Nanobody design against a bacterial plasmid stabilization protein

Target, the plasmid stabilization protein: MIIEFLDEAEQELFEAAYWYESKEAGLGIRFRNEIFHILNRIIDDPLLWRERTGGYRRVNCLIFPYFVPFFIRGNKIIIAAIAHDHRKPGYWKSRA

Starting nanobody (VHH): EVQLVESGGGLVQAGGSLRLSCVASGIDVSTDYMAWYRQPPGNERDWVATIFRRIILYADSVKGRFTVSRDNAKNTLYLQMNSLEPEDTATYYCWDRNRKIWGQGTLVTVSS

Predicted starting complex, target first:
């Protein structure tokens, strides 16, 4: 399957990583590393993650208050957001 | 057909620099999930760096010395290697994760 990163999701990753780096040197790098570990898990086994109401799946970060919602559309895995736990639920659903 | 062709390897003295190229066809280097790996003689392939869109990650062993870049017009991924050490001696491979395709590799030898 082909993994695609939406522009909005990419921007959210940059913004979060920048914010964390401003709080502690190296923390933004650790955040990006965890997101990429999640992306690797998604592309390796996208069906491992249960489908939720609204037709999406998600993977939670282990130590950061973020999750990665994604859609499966044919042969594509669409990374819809790098979403903070406390943002409006489902704000990214209209993206895919 | 998807192809990845690495070039730019060679013999270089410690402290030197080298730029590797990975020319791609059948994929788009600007959007694909791509990486550089290296295989030291007699060892397993080790991850070097990842590029996905504008996001670049590096292994700790190369951070600050290696830089990934690309030229979208030439559909080419680059690895600029500075301050080379004998431990950097390896065959370097370009990898496309979406297509699970390796290039043939290019040999870098760093002599003291």
């Amino acid at each position: 399957m082909i993994i695609e990163f939406l522009d909005e999701a990419e921007q959210e990753l940059f913004e979060a990583a920048y914010w964390y780096e401003s709080k502690e040197a190296g923390l933004g790098i650790r955040f990006r590393n965890e997101i990429f570990h999640i992306l690797n898990r998604i592309i390796d086994d996208p069906l491992l993650w249960r489908e939720r109401t609204g037709g999406y799946r998600r993977v939670n970060c282990l130590i950061f208050p973020y999750f990665v919602p994604f859609f499966i559309r044919g042969n594509k895995i669409i990374i819809a957001a790098i979403a903070h736990d406390h943002r409006k639920p489902g704000y990214w659903k209209s993206r895919a | 057909e998807v192809q990845l062709v690495e070039s730019g390897g060679g013999l270089v003295q410690a402290g030197g620099s080298l730029r590797l190229s990975c020319v791609a066809s059948g994929i788009d280097v600007s959007t694909d999930y791509m990486a550089w790996y290296r295989q030291p003689p007699g060892n397993e392939r080790d991850w070097v760096a990842t590029i996905f869109r504008r996001i670049i990650l590096y292994a700790d062993s190369v951070k600050g010395r290696f830089t990934v870049s690309r030229d979208n017009a030439k559909n080419t991924l680059y690895l600029q290697m500075n301050s080379l050490e004998p431990e950097d001696t390896a065959t370097y491979y370009c990898w496309d994760r979406n297509r699970k395709i390796w290039g043939q590799g290019t040999l870098v030898t760093v002599s003291s």

The site combines the target's N-terminal strand with neighboring helices. Target residues I3, F5, L13, F14, F36, L39 and I43 form a hydrophobic surface, bordered by the acidic D7 and E10 and by N40 and D44. The nanobody meets it with Y33 in CDR1, T50, F52, R53, R54, I55 and L57 in CDR2, and R97 and N98 in CDR3. Numbering is sequential along each chain and follows no antibody scheme. All structures and binding effects here are computed, with nothing measured by experiment.

The first variant, R97Y, is expected to hurt binding relative to the starting design. The binder's R97 hydrogen bonds to target N40, lies against I43 and forms a salt bridge with D44. Tyrosine only grazes N40 and I43, and it has no charge to offer the aspartate, which probably accounts for part of the loss.

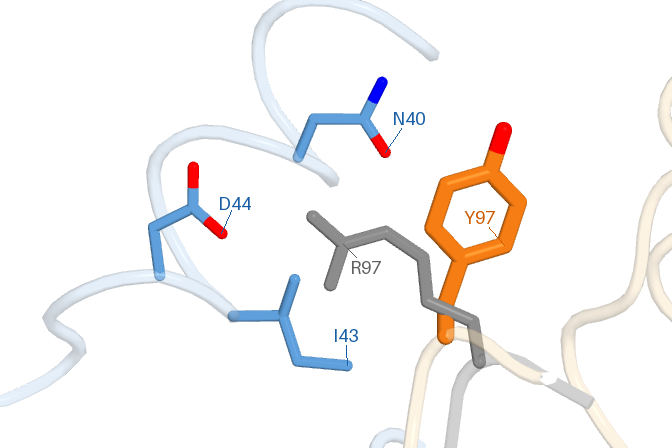
R97Y, with the old side chain in gray, the new one in orange, and target residues N40, I43 and D44 in blue. These views use one predicted model apiece and draw its polar contacts as dashes; some don't hold up in repeat predictions, and the text doesn't count them.

L57Y, in CDR2, is expected to hurt. Leucine rests against target R32 and F36, while tyrosine contacts N33 and F36 and hydrogen bonds to the backbone of R32 and N33. Among other shifts, the binder's F52 and I55 both lose contact with F36, so the larger ring may gain its polar bonds at the expense of neighboring packing.

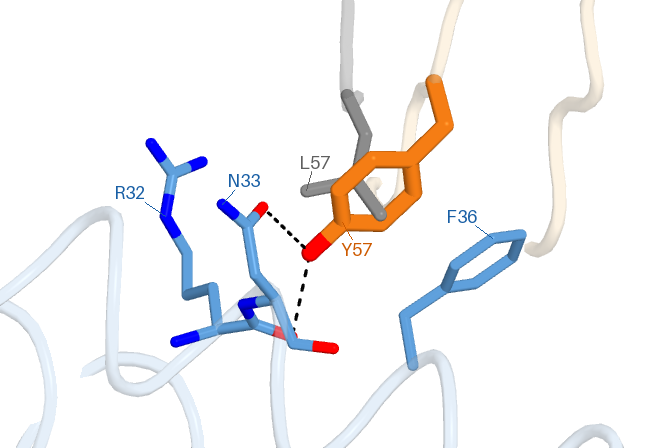
L57Y beside target R32, N33 and F36.

The mutation T50N is predicted to hurt as well. Threonine and asparagine both touch target F36, so the contacts alone do not explain the result. A polar amide may be a poorer neighbor for the phenyl ring than threonine, which carries a methyl group.

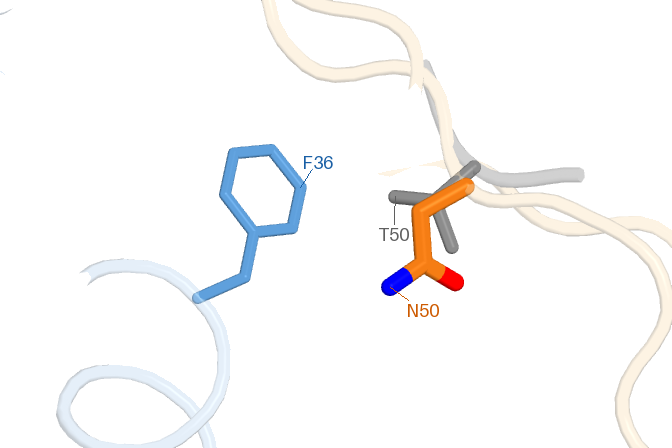
T50N with target F36.

With L57T, the expectation is that binding is badly hurt. Leucine supplies a nonpolar surface against target R32 and F36, and threonine is shorter and more polar. The variant cannot be placed reliably on the target, so lost packing is only a plausible explanation.

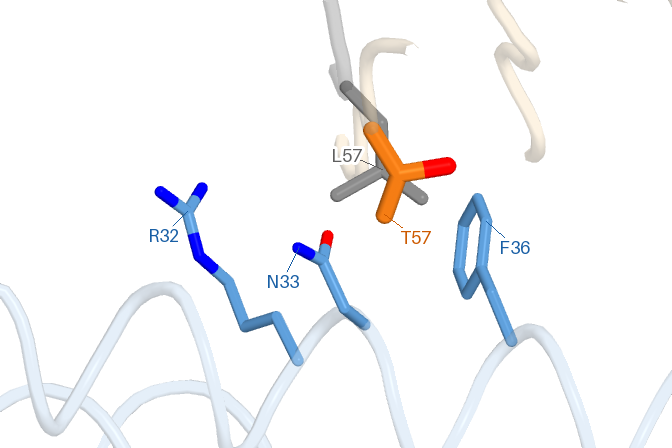
L57T and target residues R32, N33 and F36.

R53F is expected to hurt greatly. The binder's R53 forms salt bridges with target D7 and E10 and donates a hydrogen bond to the backbone of F5. A phenyl side chain can do neither, although the modelled complex is too uncertain to show what it does instead. The starting sequence remains the best design so far.

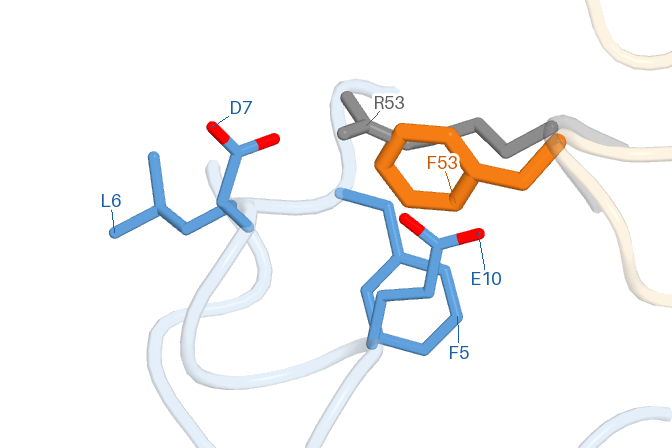
R53F, laid onto the earlier design's pose, near target F5, L6, D7 and E10.

I55L is expected to help, and it is carried forward. Isoleucine contacts target F5, L13, F14 and F36, and leucine keeps all but F5. Elsewhere, binder Y33 shifts from target I3 to I43, binder L57 leaves R32, and binder R97 trades its hydrogen bond to N40 for one to the backbone of M1. The different branching may let the nanobody settle more comfortably, but no single contact explains the gain.

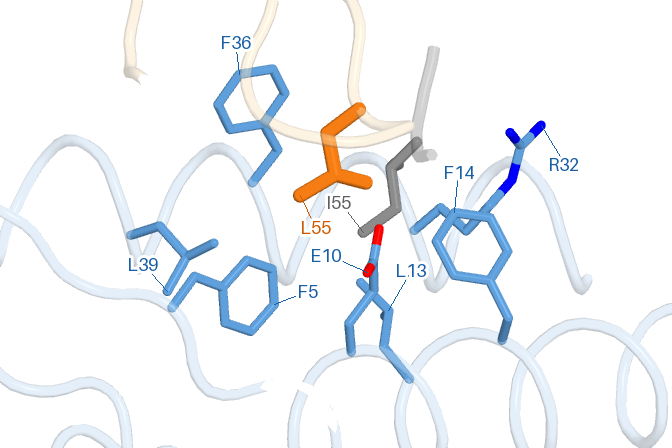
I55L among target F5, L13, F14, F36 and their neighbors.

The pair S30G/L55I is predicted to hurt considerably. Restoring isoleucine brings back the contact with target F5, while binder position 30 has no stable target contact as serine or glycine. Undoing the previous gain probably explains some of the loss. Glycine might also loosen CDR1, but it is not tested alone.

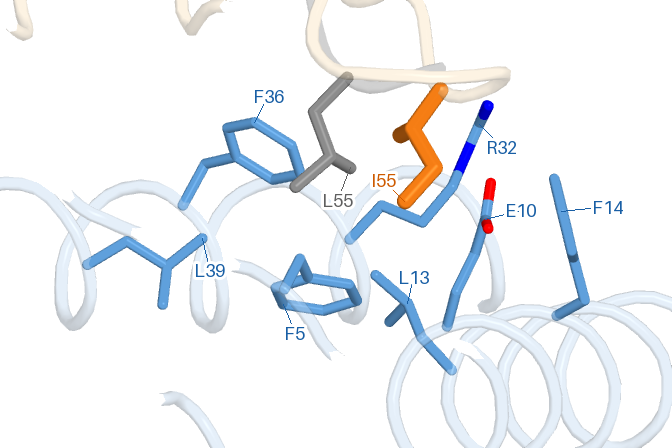
L55I with target residues including F5, L13, F14 and F36.

Together, T50V/L57P are expected to hurt. Both positions touch target F36 before and after, but binder F52 loses F36 and binder L55 loses F14. Proline restricts the backbone and could reshape CDR2, though its effect cannot be separated from that of the valine.

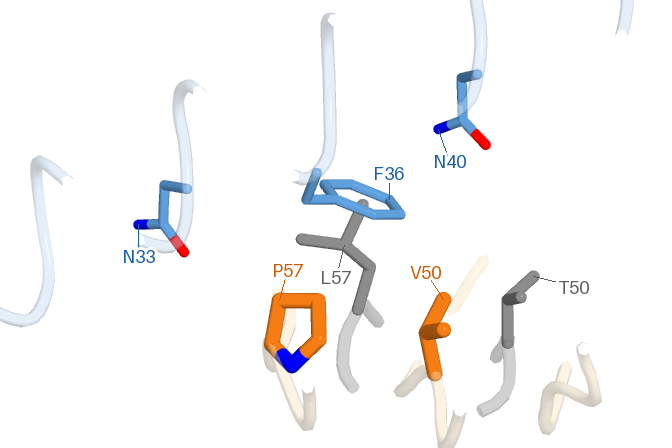
T50V/L57P near target N33, F36 and N40.

I56L is expected to hurt substantially. The binder's I56 only brushes target F36, and leucine makes no lasting contact, a change too small to explain the outcome. Isoleucine's beta branching may help hold the backbone between L55 and L57 in shape. The best design so far still carries I55L alone.

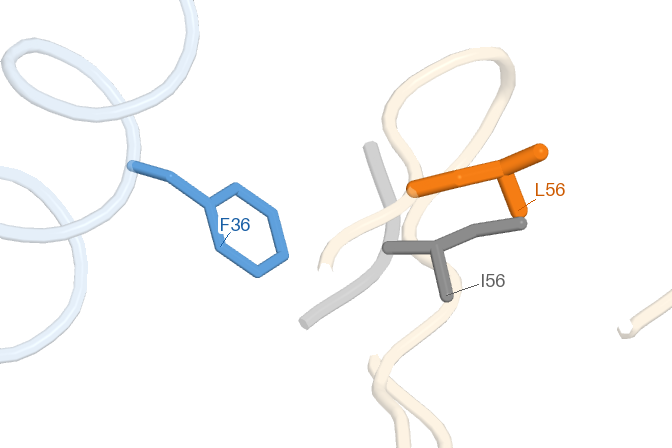
I56L and target F36.

In CDR1, Y33W is expected to help, making Y33W/I55L the best design so far. Tyrosine lies against target F36, N40 and I43 and hydrogen bonds to N40. Tryptophan gives up that bond but keeps the packing and extends it to L39, suggesting that the broader ring suits this largely hydrophobic helix face. Other contacts move too: binder W47 reaches F36 as F52 leaves it, and binder R54 and R97 gain hydrogen bonds to target Q11 and N40, respectively.

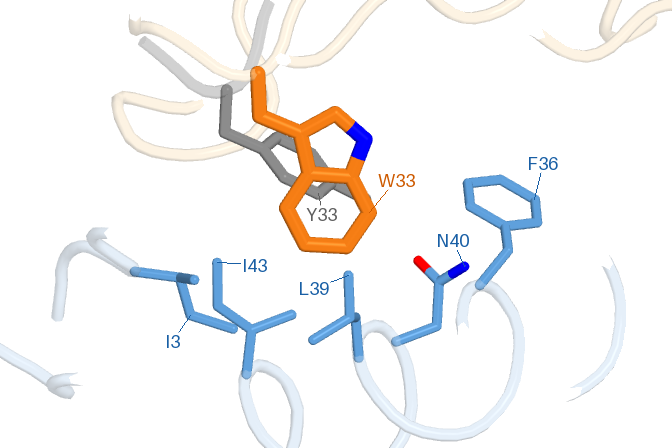
Y33W against target I3, F36, L39, N40 and I43.

On this background, R97Q is predicted to hurt severely. Arginine's hydrogen bond to target N40 and salt bridge with D44 give way to a contact with I43. Glutamine is polar but neutral, so, as with tyrosine, the likely problem is the missing positive charge beside D44.

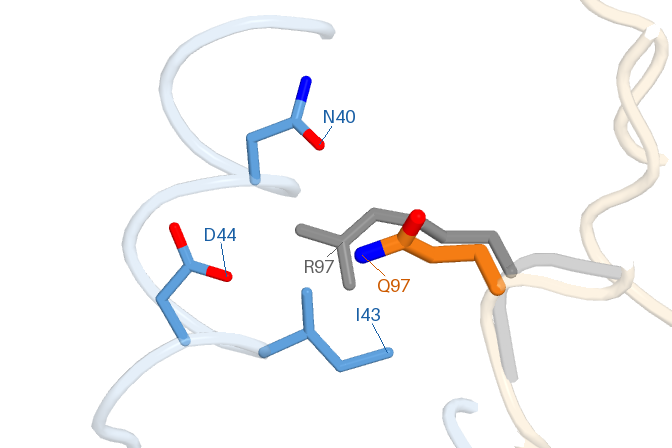
R97Q beside target N40, I43 and D44.

W33F is expected to hurt by a wide margin. Phenylalanine retains target F36, N40 and I43 and picks up I3, but no longer reaches L39. It has neither tryptophan's breadth nor tyrosine's hydroxyl, which suggests that an aromatic ring alone is not enough here.

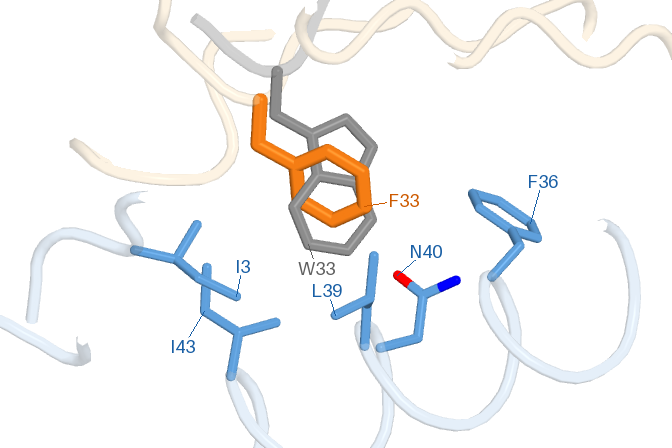
W33F with target I3, F36, L39, N40 and I43.

For R99S, in CDR3, the prediction is that it hurts a great deal. Arginine makes only glancing contact with target I2, and serine has no steady partner. The cost may be indirect, since binder W33 shifts from I43 to I3, binder W47 leaves F36, and binder R97 loses its hydrogen bond to N40.

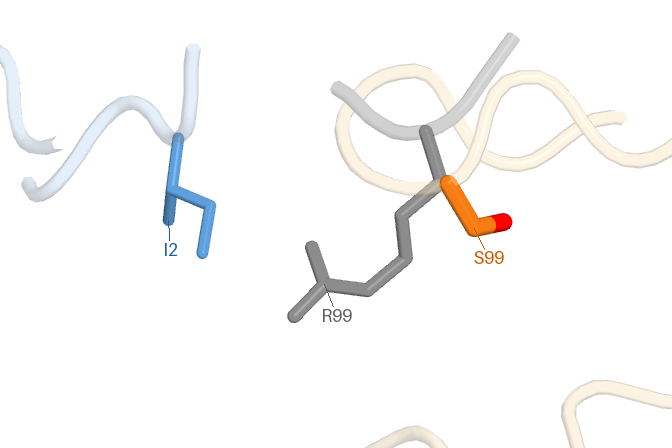
R99S near target I2.

T50I is expected to hurt heavily. Isoleucine touches target F36 just as threonine does, but binder W47 loses F36 and binder W33 again moves from I43 to I3. The extra bulk may crowd these neighbors. Taken with T50N, the result suggests that threonine's size and shape matter more than hydrophobicity alone.

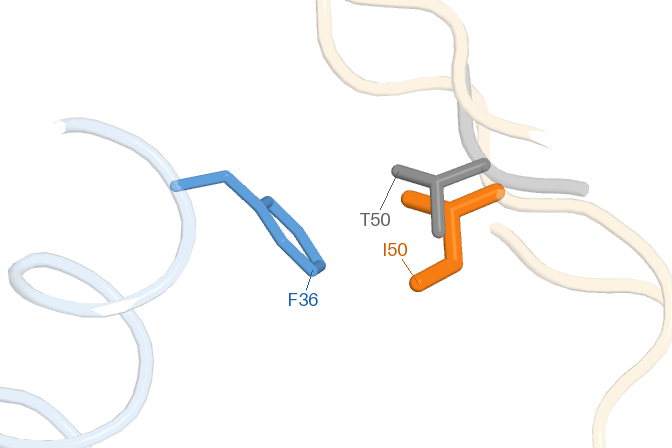
T50I against target F36.

Combining I56L/R97Q is expected to hurt strongly, as each mutation does alone. Binder position 56 loses a faint contact with target R32. Glutamine at 97 keeps the hydrogen bond to target N40 this time, but the salt bridge with D44 is gone, so that hydrogen bond appears insufficient to rescue the pair.

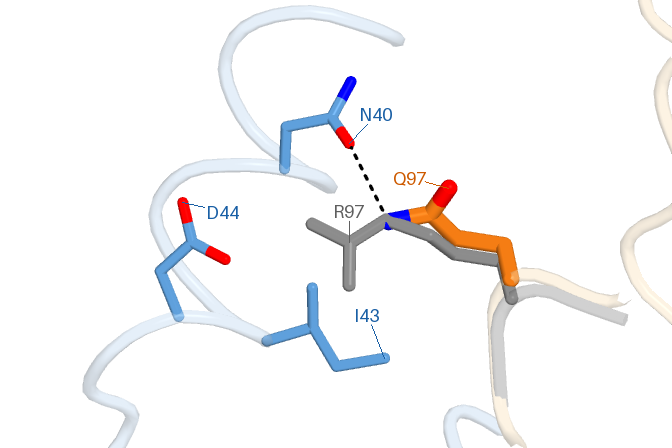
The R97Q mutation with target N40, I43 and D44.

R54K is predicted to hurt. The binder's R54 lies along target E10 and F14, forms a salt bridge with E10 and hydrogen bonds to Q11. Lysine keeps only the packing on E10 and the hydrogen bond from its own backbone to that residue. Since the charge is unchanged, arginine's reach and flat guanidinium group probably make the difference.

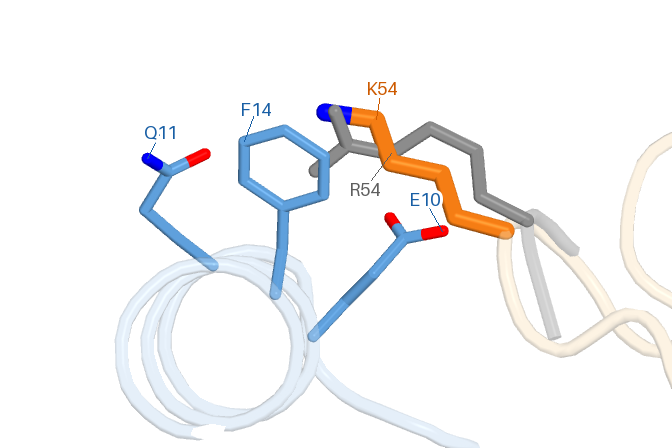
R54K beside target E10, Q11 and F14.

R53K/L55I is expected to help, and both mutations enter the best design so far. Lysine preserves arginine's salt bridges with target D7 and E10 and its hydrogen bond to the F5 backbone, and adds packing against F5. Binder L55, which in this background touches target R32 and F36, becomes an isoleucine that contacts F5, E10, L13, F14 and F36. Binder F52 also regains F36, while W47 loses it.

Fuller coverage of the hydrophobic surface is a plausible reason, but neither mutation can be credited alone. Leucine was preferred at 55 in the starting design, so either the better isomer depends on the residues at 33 and 53, or lysine outweighs a cost of the reversion.

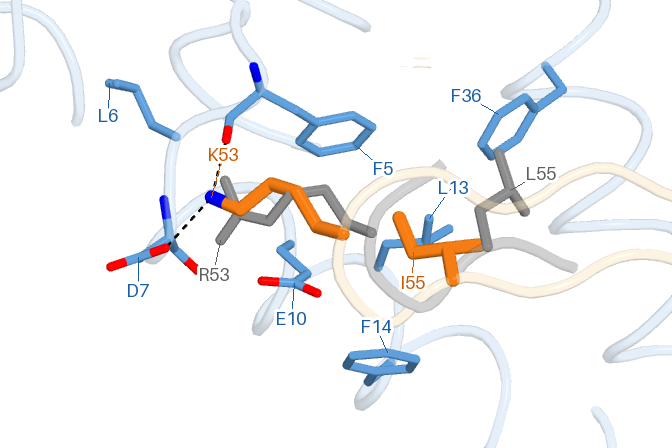
R53K/L55I among target F5, D7, E10, L13, F14 and F36.

The variant R54Y/I56K is expected to hurt sharply. It removes the arginine that pairs with target E10 and puts a charge in place of an isoleucine that only skims R32. No dependable binding arrangement emerges, so the new contacts are unknown and the loss cannot be assigned to either mutation.

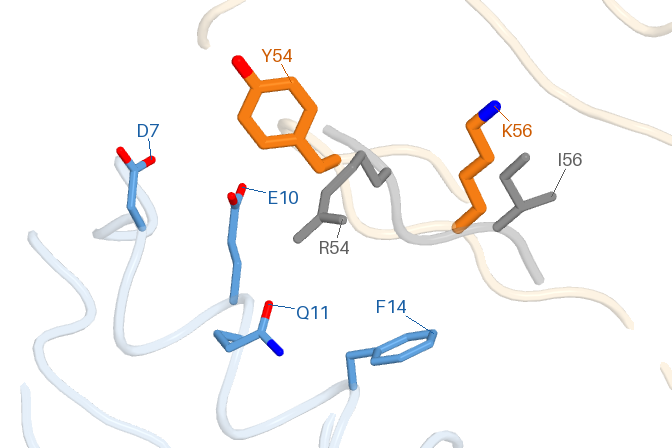
R54Y/I56K with target D7, E10, Q11 and F14.

R54L is expected to hurt a great deal. Leucine keeps the backbone hydrogen bond to target E10 and still lies against E10 and F14, but cannot form the salt bridge. Nearby, binder F52 loses F36, K53 loses its packing on F5, and I55 loses E10. The charge pair may therefore help seat the whole of CDR2.

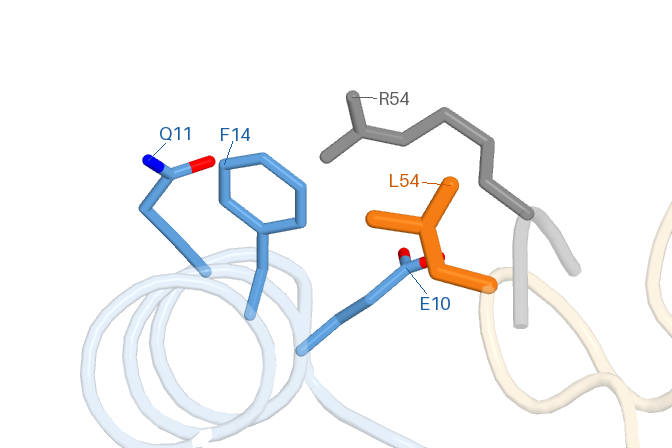
R54L near target E10, Q11 and F14.

The best design overall is Y33W/R53K, with position 55 back at its original isoleucine: EVQLVESGGGLVQAGGSLRLSCVASGIDVSTDWMAWYRQPPGNERDWVATIFKRIILYADSVKGRFTVSRDNAKNTLYLQMNSLEPEDTATYYCWDRNRKIWGQGTLVTVSS

Its modelled interface is confident, and it is predicted to bind far better than the starting nanobody.

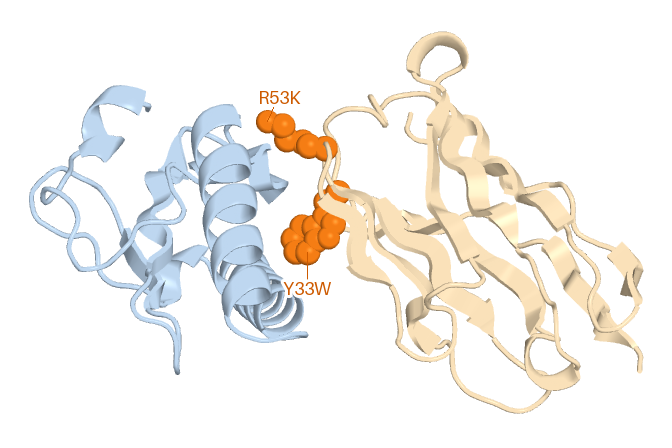
The final complex, with the target in pale blue, the binder in pale orange, and the side chains that differ from the start as orange spheres.

Against this target, the predictions favor a binder that covers the hydrophobic surface around F36 and meets the bordering acids with positive charges. Tryptophan is preferred at binder position 33, where it spans target I3, F36, L39, N40 and I43. CDR2 completes the cover with a compact threonine at 50, isoleucine or leucine at 55 depending on the other mutations, and leucine at 57. Binder F52, against target I3, F5, F36 and L39, and binder N98, bonded to the I3 backbone, also belong to the interface, though alternatives to them are untested.

The favored charges are lysine or arginine at binder position 53 for target D7 and E10, arginine at 54 for E10, and arginine at 97 for D44. The predictions argue against neutral residues at any of these positions, lysine at 54, phenylalanine at 33, a bulkier or more polar residue at 50, and tyrosine or threonine at 57. They also favor keeping binder I56 and R99, whose replacement is expected to be costly despite their limited contact with the target.